What shapes a nanobody's interface on methyltransferase-like 26

The nanobody described here covers a patch of methyltransferase-like 26, from the gambiae species complex, that has three parts: the loose start of the target's chain, the faces of two helices, and a proline-rich loop with an acidic residue in it. The patch is mixed in character, with greasy side chains beside charged ones and a good deal of exposed backbone.

Target, possibly one domain of the full protein: MNIMRRITNPAGERNKDPILDVLRRVLSKTEPNLRLLEISSGVGLHAAYFAKEFPNITFQPSEYDTTLFGSIDAYRQDVKNVEPPIFIDISKPCTDWQNEANINHTMPTGSIICSI
Starting nanobody: EVQLVESGGGLVQAGDSLRLSCTASGRIPRNYYMAWFRQAPGKEREFVSVINGYGTFADYADSVRGRFSISADSAKNTVYLQMNSLKPEDTAVYYCAVYRGGYGYGFGDEEGYTHWGQGTQVTVSS

Numbering runs straight along each chain, so the nanobody positions do not follow the usual antibody schemes. The structures and the effects of mutations were all computed, the latter from the modelled interfaces, and nothing was measured in the laboratory.

In the starting model, CDR1 lay along the target's loop at Glu83, Pro84 and Ile86 and reached the helix residues Asp73, Glu100 and Asn104. CDR2 placed Tyr54 on target Phe69, Ile86 and Phe87, and Phe57 on target Asn2, Ile3 and Met4. CDR3 put Arg100 beside target Glu83 and ran its backbone along target Gln77. Each variant below is compared with the parent, meaning the best design up to that point.

The first variant carried N31D, in CDR1. Predicted affinity fell, and the parent was kept. In the parent, the Asn31 side chain hydrogen-bonded to the backbone of target Pro84 and packed against Pro84 and Ile86. The variant's pose was too uncertain to show what replaced this. Aspartate is almost the same size but negatively charged, which probably suits a surface that already holds target Glu83 and Glu100 less well.

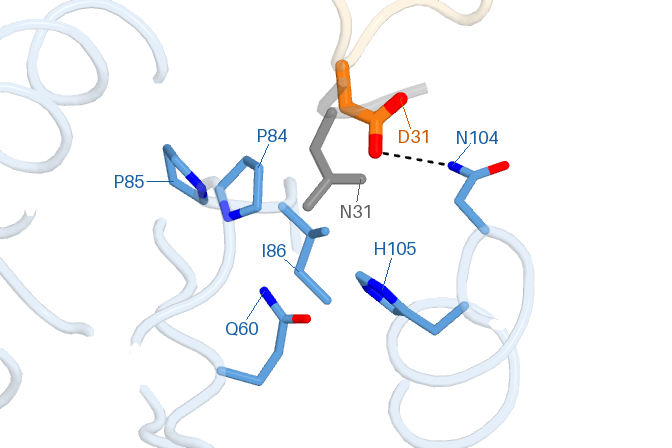
Close-up of N31D, with the old side chain in gray, the new one in orange, and target residues including Pro84, Pro85, Ile86 and Asn104 in blue. Throughout, dashed lines are the polar contacts of just the one model drawn; some don't hold up in repeat predictions, and the text doesn't count them.

Next came P29V, also in CDR1. The mutation was predicted to be harmless, with no real change in either direction, so the parent stayed. Pro29 had rested against target Asn104 at the rim of the interface. No reliable contacts were modelled for Val29, but one modest nonpolar side chain replaced another, which may be why little changed.

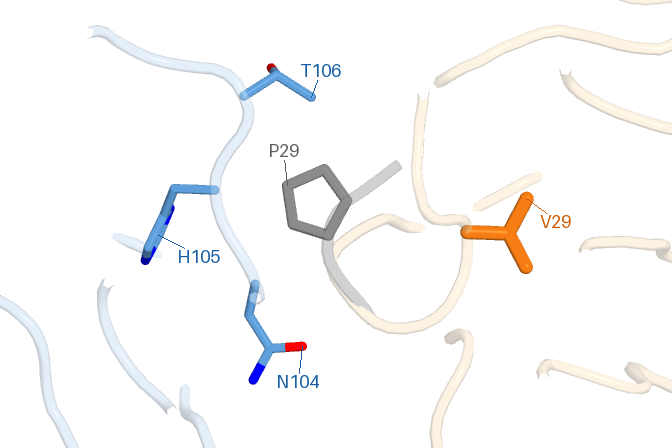
Close-up of P29V, the variant laid onto the parent's pose, near target residues Asn104, His105 and Thr106.

In CDR3, G101S was tried. It underperformed the parent in silico and was not carried forward. Gly101 made only a glancing contact with target Arg76, and the model could not place Ser101 with confidence. The cause is therefore open, though the added side chain, small as it is, may be unwelcome where the parent had none.

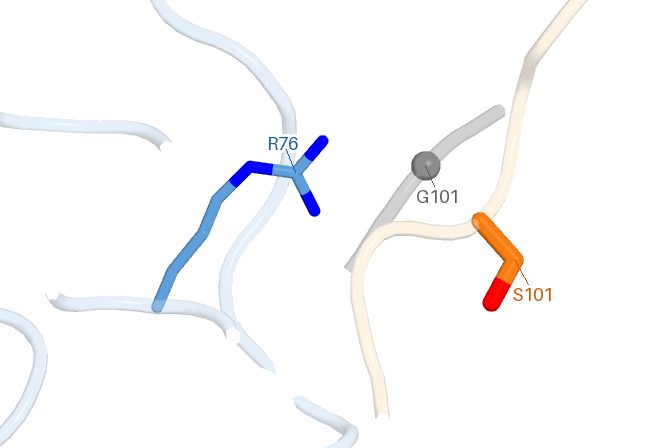
Close-up of G101S beside target residue Arg76.

The P29D variant returned to the CDR1 position that had accepted valine. This time the result was a predicted loss, and the parent was retained. The same packing on target Asn104 was at stake, and again the variant's own contacts were unclear. Set beside the valine result, the likely difference is the charge: aspartate puts a negative group where a nonpolar one had been.

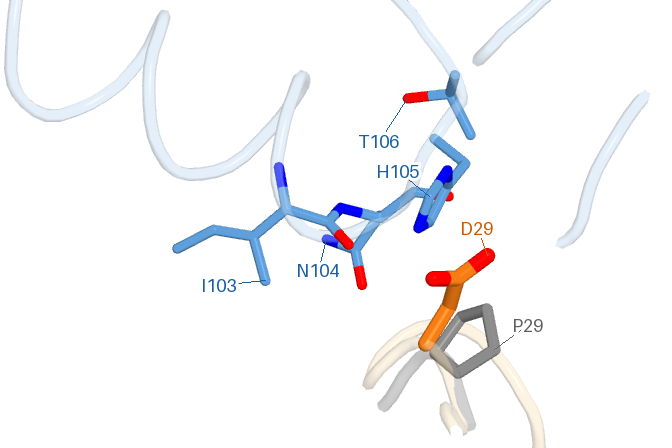
Close-up of P29D near target residues Ile103, Asn104, His105 and Thr106.

F57L altered CDR2. Predicted affinity rose, and this variant became the new parent. Phe57 had packed on target Asn2, Ile3 and Met4, whereas Leu57 made only light contact with Ile3, Thr66, Phe69 and Gly70. The gains appeared next door. The Asp59 side chain hydrogen-bonded to the backbone of target Ile3 and packed on it, and Tyr99 packed on target Met4. A plausible reading is that the smaller side chain left room for these neighbours to meet the start of the target's chain.

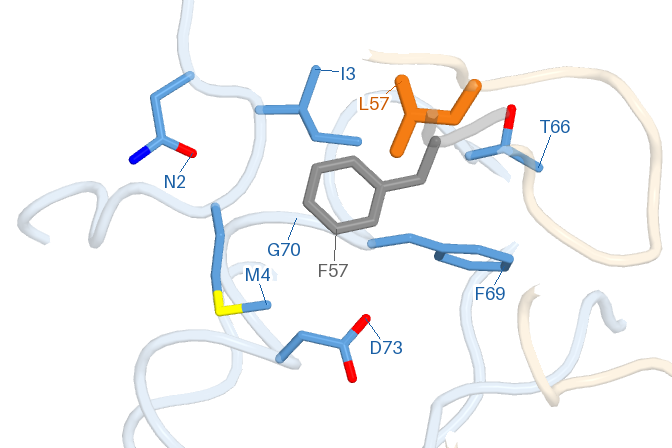
Close-up of F57L with target residues including Asn2, Ile3, Met4, Thr66 and Phe69.

Y54M, in CDR2, gave lower predicted affinity than the new parent and was dropped. Tyr54 packed on target Phe69, Ile86 and Phe87, and its side chain hydrogen-bonded to the backbone of Phe87 and to Glu100. Met54 packed only on Thr66 and Phe69. The bond from the Arg30 backbone to target Asn104 also went. Methionine is greasy but has neither an aromatic ring nor a hydroxyl, so it probably could not replace both of tyrosine's roles.

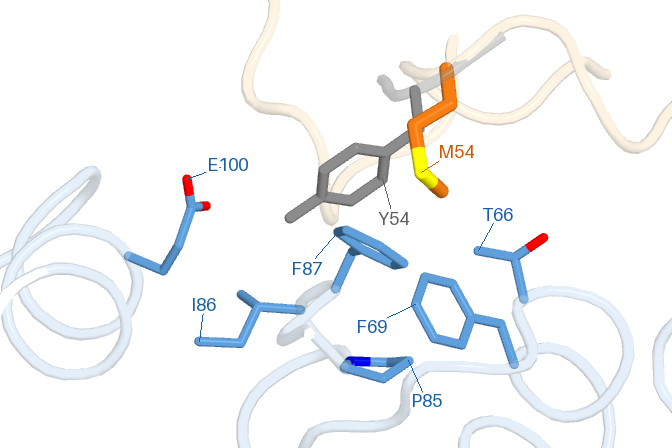
Close-up of Y54M with target residues including Phe69, Ile86, Phe87 and Glu100.

At the same position, Y54R was predicted to be strongly harmful, and the parent stood. The contacts at risk were those just described, and no dependable pose emerged for Arg54. Target Glu100 might seem to invite a positive charge, but an arginine would also have to sit among Phe69, Ile86 and Phe87, which are poor company for one.

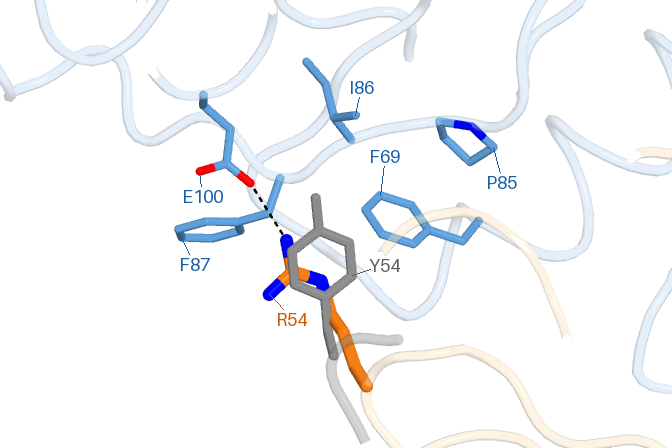
Close-up of Y54R with target residues Phe69, Pro85, Ile86, Phe87 and Glu100.

Y99R moved the test to CDR3. It brought a large predicted loss and was not kept. In the parent, Tyr99 packed on target Met4, while the contacts of Arg99 could not be modelled reliably. Arginine exchanges an aromatic surface for a positive charge, probably a bad trade against a greasy methionine.

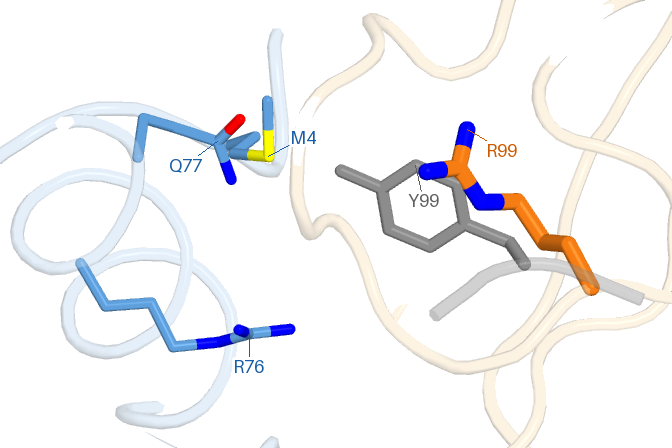
Close-up of Y99R with target residues Met4, Arg76 and Gln77.

Y54F removed only the hydroxyl of Tyr54. Even so, predicted affinity was lower than the parent's, and the mutation was set aside. Phe54 still packed on target Phe69 and Phe87, and also on Thr66, but the hydrogen bonds to the Phe87 backbone and to Glu100 were gone. Around it, Arg30 lost its salt bridge with Glu100 and its backbone bond to Asn104, while Asn31 shifted from target Pro84 to Pro85 and Phe69. The ring alone, it seems, is not enough here, and the hydroxyl appears to contribute too.

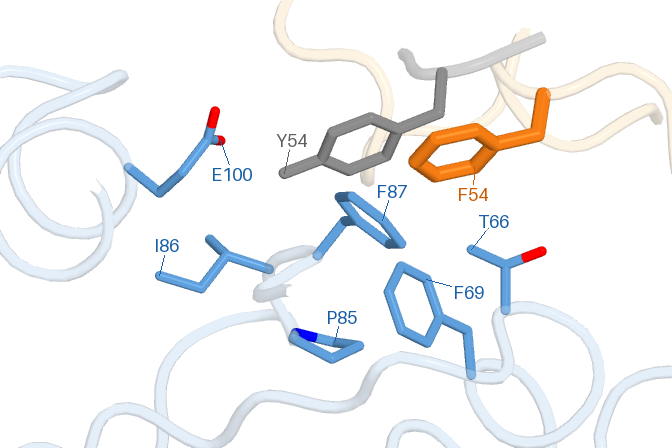
Close-up of Y54F with target residues including Thr66, Phe69, Phe87 and Glu100.

T114V lies in CDR3, away from the target. It outperformed the parent in silico and replaced it. Neither Thr114 nor Val114 held a steady contact with the target. Elsewhere, Asp59 gained packing on target Asn2, but the Arg100 side chain lost its bonds to the backbone of Lys80 and Val82, and the Gly104 backbone lost one to the Gln77 side chain. On balance these contacts do not explain the gain. An effect within the nanobody itself is possible but was not shown.

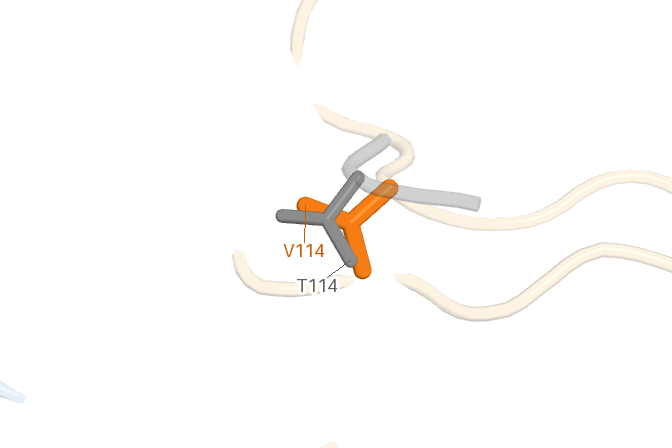
Close-up of T114V, where no target residue is close enough to be drawn.

G106A, in CDR3, was predicted to be harmful, so the parent was unchanged. Both Gly106 and Ala106 only brushed target Met4 and Gln77, and no other contact changed. The contacts thus give no reason for the loss. Glycine's backbone is unusually flexible, and the loop may depend on that.

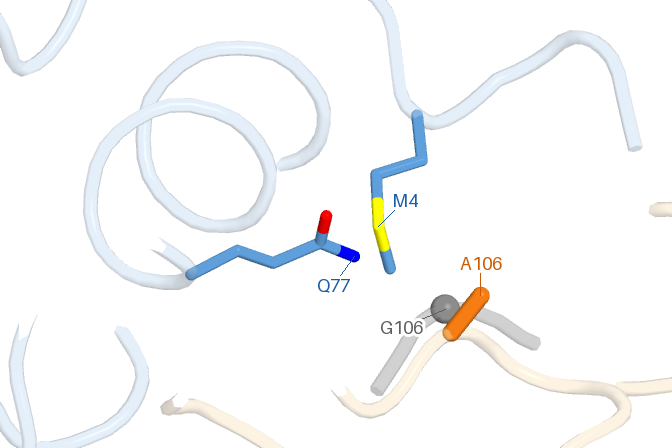
Close-up of G106A with target residues Met4 and Gln77.

A much larger side chain followed at the same position, with G106E. It too ranked below the parent in predicted affinity and was rejected. Glu106 kept only a slight contact with target Gln77. The Tyr105 backbone gained a bond to Gln77, but Phe47 and Phe107 no longer packed on target Met1, and the Asp59 side chain lost its bond to the backbone of Asn2. The bulk or charge of glutamate may have disturbed this grip on the target's first residues.

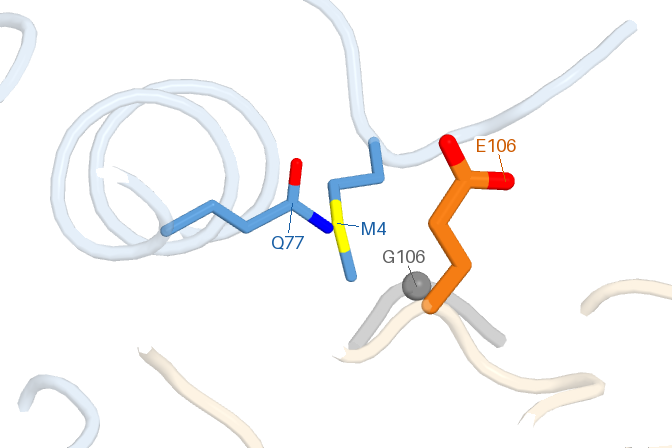
Close-up of G106E with target residues Met4 and Gln77.

With R100V in CDR3, predicted affinity fell far below the parent's, and the mutation was discarded. The Arg100 side chain formed a salt bridge with target Glu83, although its charge also sat close to the like charge of target Arg76. Val100 kept the backbone bond to Arg76 but had no charge to offer Glu83. The Phe47, Phe107 and Asp59 contacts with target Met1 and Asn2 disappeared as well. Losing the salt bridge probably accounts for part of the damage.

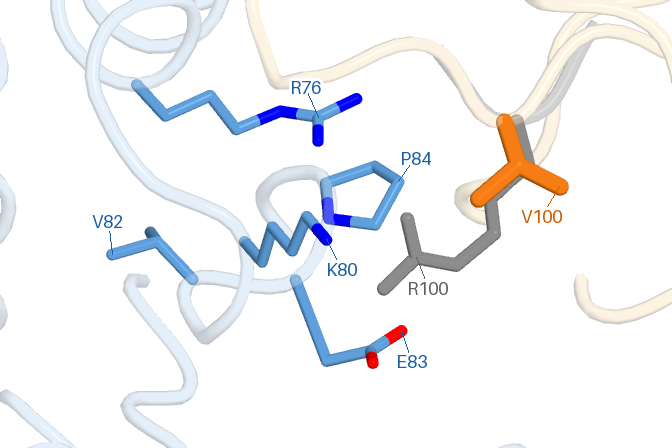
Close-up of R100V with target residues including Arg76, Lys80, Glu83 and Pro84.

Y33K placed a positive charge in CDR1, facing a target aspartate. The outcome was a severe predicted loss, and the parent held. Tyr33 had hydrogen-bonded to and packed on target Asp73. Lys33 did form a salt bridge with Asp73, and Tyr32 gained a bond to Glu83, yet Phe47 lost Met1, Thr56 lost its bond to Thr66, and Asp59 lost its packing on Asn2. Charge pairing evidently did not make up for the rest, perhaps including the tyrosine ring's packing.

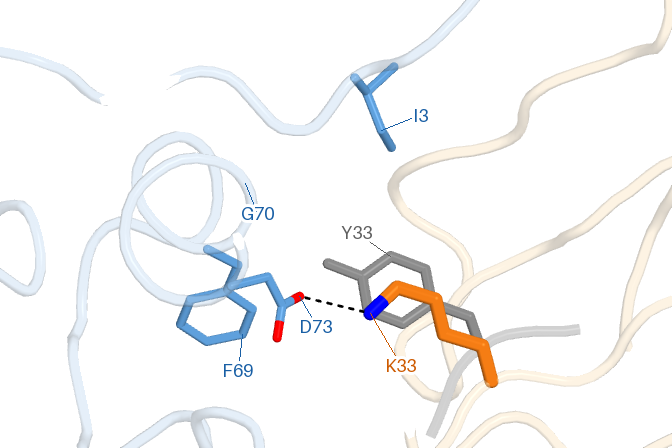
Close-up of Y33K with target residues Ile3, Phe69, Gly70 and Asp73.

Y103G stripped a whole aromatic side chain from CDR3. It was a predicted gain, and the variant became the parent. Tyr103 had packed on target Val79 and Lys80, and its backbone had bonded to that of Val79. Gly103 gave up the packing but made backbone bonds with both Gln77 and Val79. The side chains of Tyr32, Tyr99 and Arg100 also gained bonds, to target Glu83, to Gln77 and to the backbone of Lys80. This position seems to work mainly through its backbone, which a glycine leaves unobstructed.

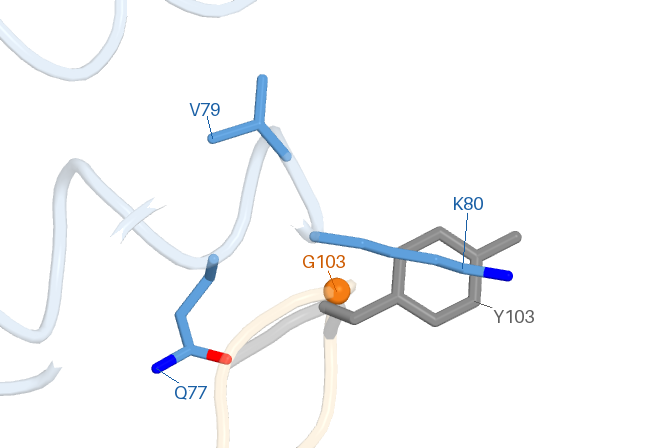
Close-up of Y103G with target residues Gln77, Val79 and Lys80.

E110A, again in CDR3, left predicted affinity about where it was, so the parent was not replaced. Neither Glu110 nor Ala110 had a steady contact with the target. Arg27 picked up a bond to the backbone of target Ile103 and packing on His105, but these brought no visible benefit. A residue this detached from the target might well be expected to matter little.

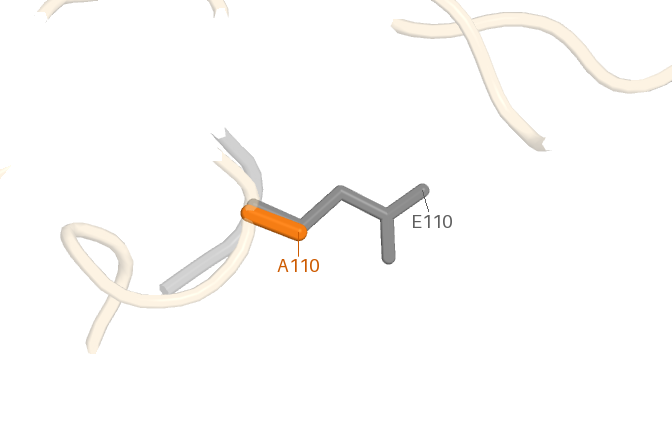
Close-up of E110A, where no target residue is close enough to be drawn.

Y33Q revisited CDR1 with an uncharged polar side chain. It underperformed the parent in silico and was not adopted. Gln33 kept a hydrogen bond to target Asp73 but lost the packing on it. Tyr99 gained packing on Met4, while Tyr32 lost its bond to Glu83. As with lysine, a polar link to Asp73 survived without the aromatic ring and did not suffice.

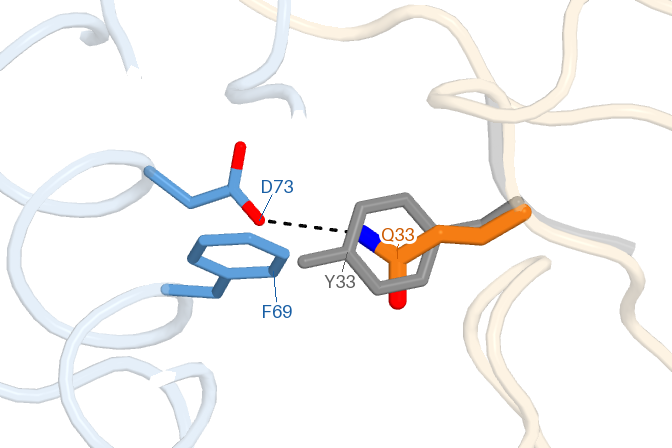
Close-up of Y33Q with target residues Phe69 and Asp73.

The best design overall is therefore the parent produced by Y103G, which carries F57L, T114V and Y103G together. Its predicted affinity is far higher than that of the starting nanobody, though its modelled interface is only moderately certain.

Final nanobody: EVQLVESGGGLVQAGDSLRLSCTASGRIPRNYYMAWFRQAPGKEREFVSVINGYGTLADYADSVRGRFSISADSAKNTVYLQMNSLKPEDTAVYYCAVYRGGGGYGFGDEEGYVHWGQGTQVTVSS

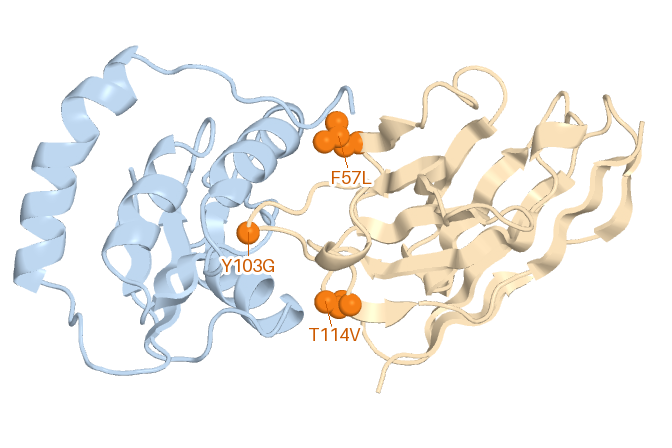
The whole final complex, with the target in pale blue, the nanobody in pale orange, and the side chains that differ from the start as orange spheres.

For this target, the predictions favor a binder that keeps aromatic side chains with a polar tip at two places. Tyr54 sits on target Phe69, Ile86 and Phe87, and phenylalanine, methionine and arginine all did worse there. Tyr33 meets Asp73, where neither lysine nor glutamine was an adequate substitute. Tyr99, near Met4 and Gln77, should at least not become arginine. Position 100 favors arginine over valine, in keeping with a positive charge facing Glu83, and position 31 favors neutral asparagine over aspartate beside Pro84. At the target's first residues, leucine at 57 was preferred to phenylalanine, with Asp59, Phe47 and Phe107 making the closer contacts, though those three were never mutated themselves. Along Gln77 and Val79, CDR3 works largely through its backbone: glycine was favored at 103, and side chains added at 101 and 106 were predicted to hurt. Things to avoid are a negative charge at 29 or 31, a positive one at 54 or 99, and extra bulk in the glycine-rich stretch. The benefit of valine at 114 is best taken as a prediction without a contact-based explanation.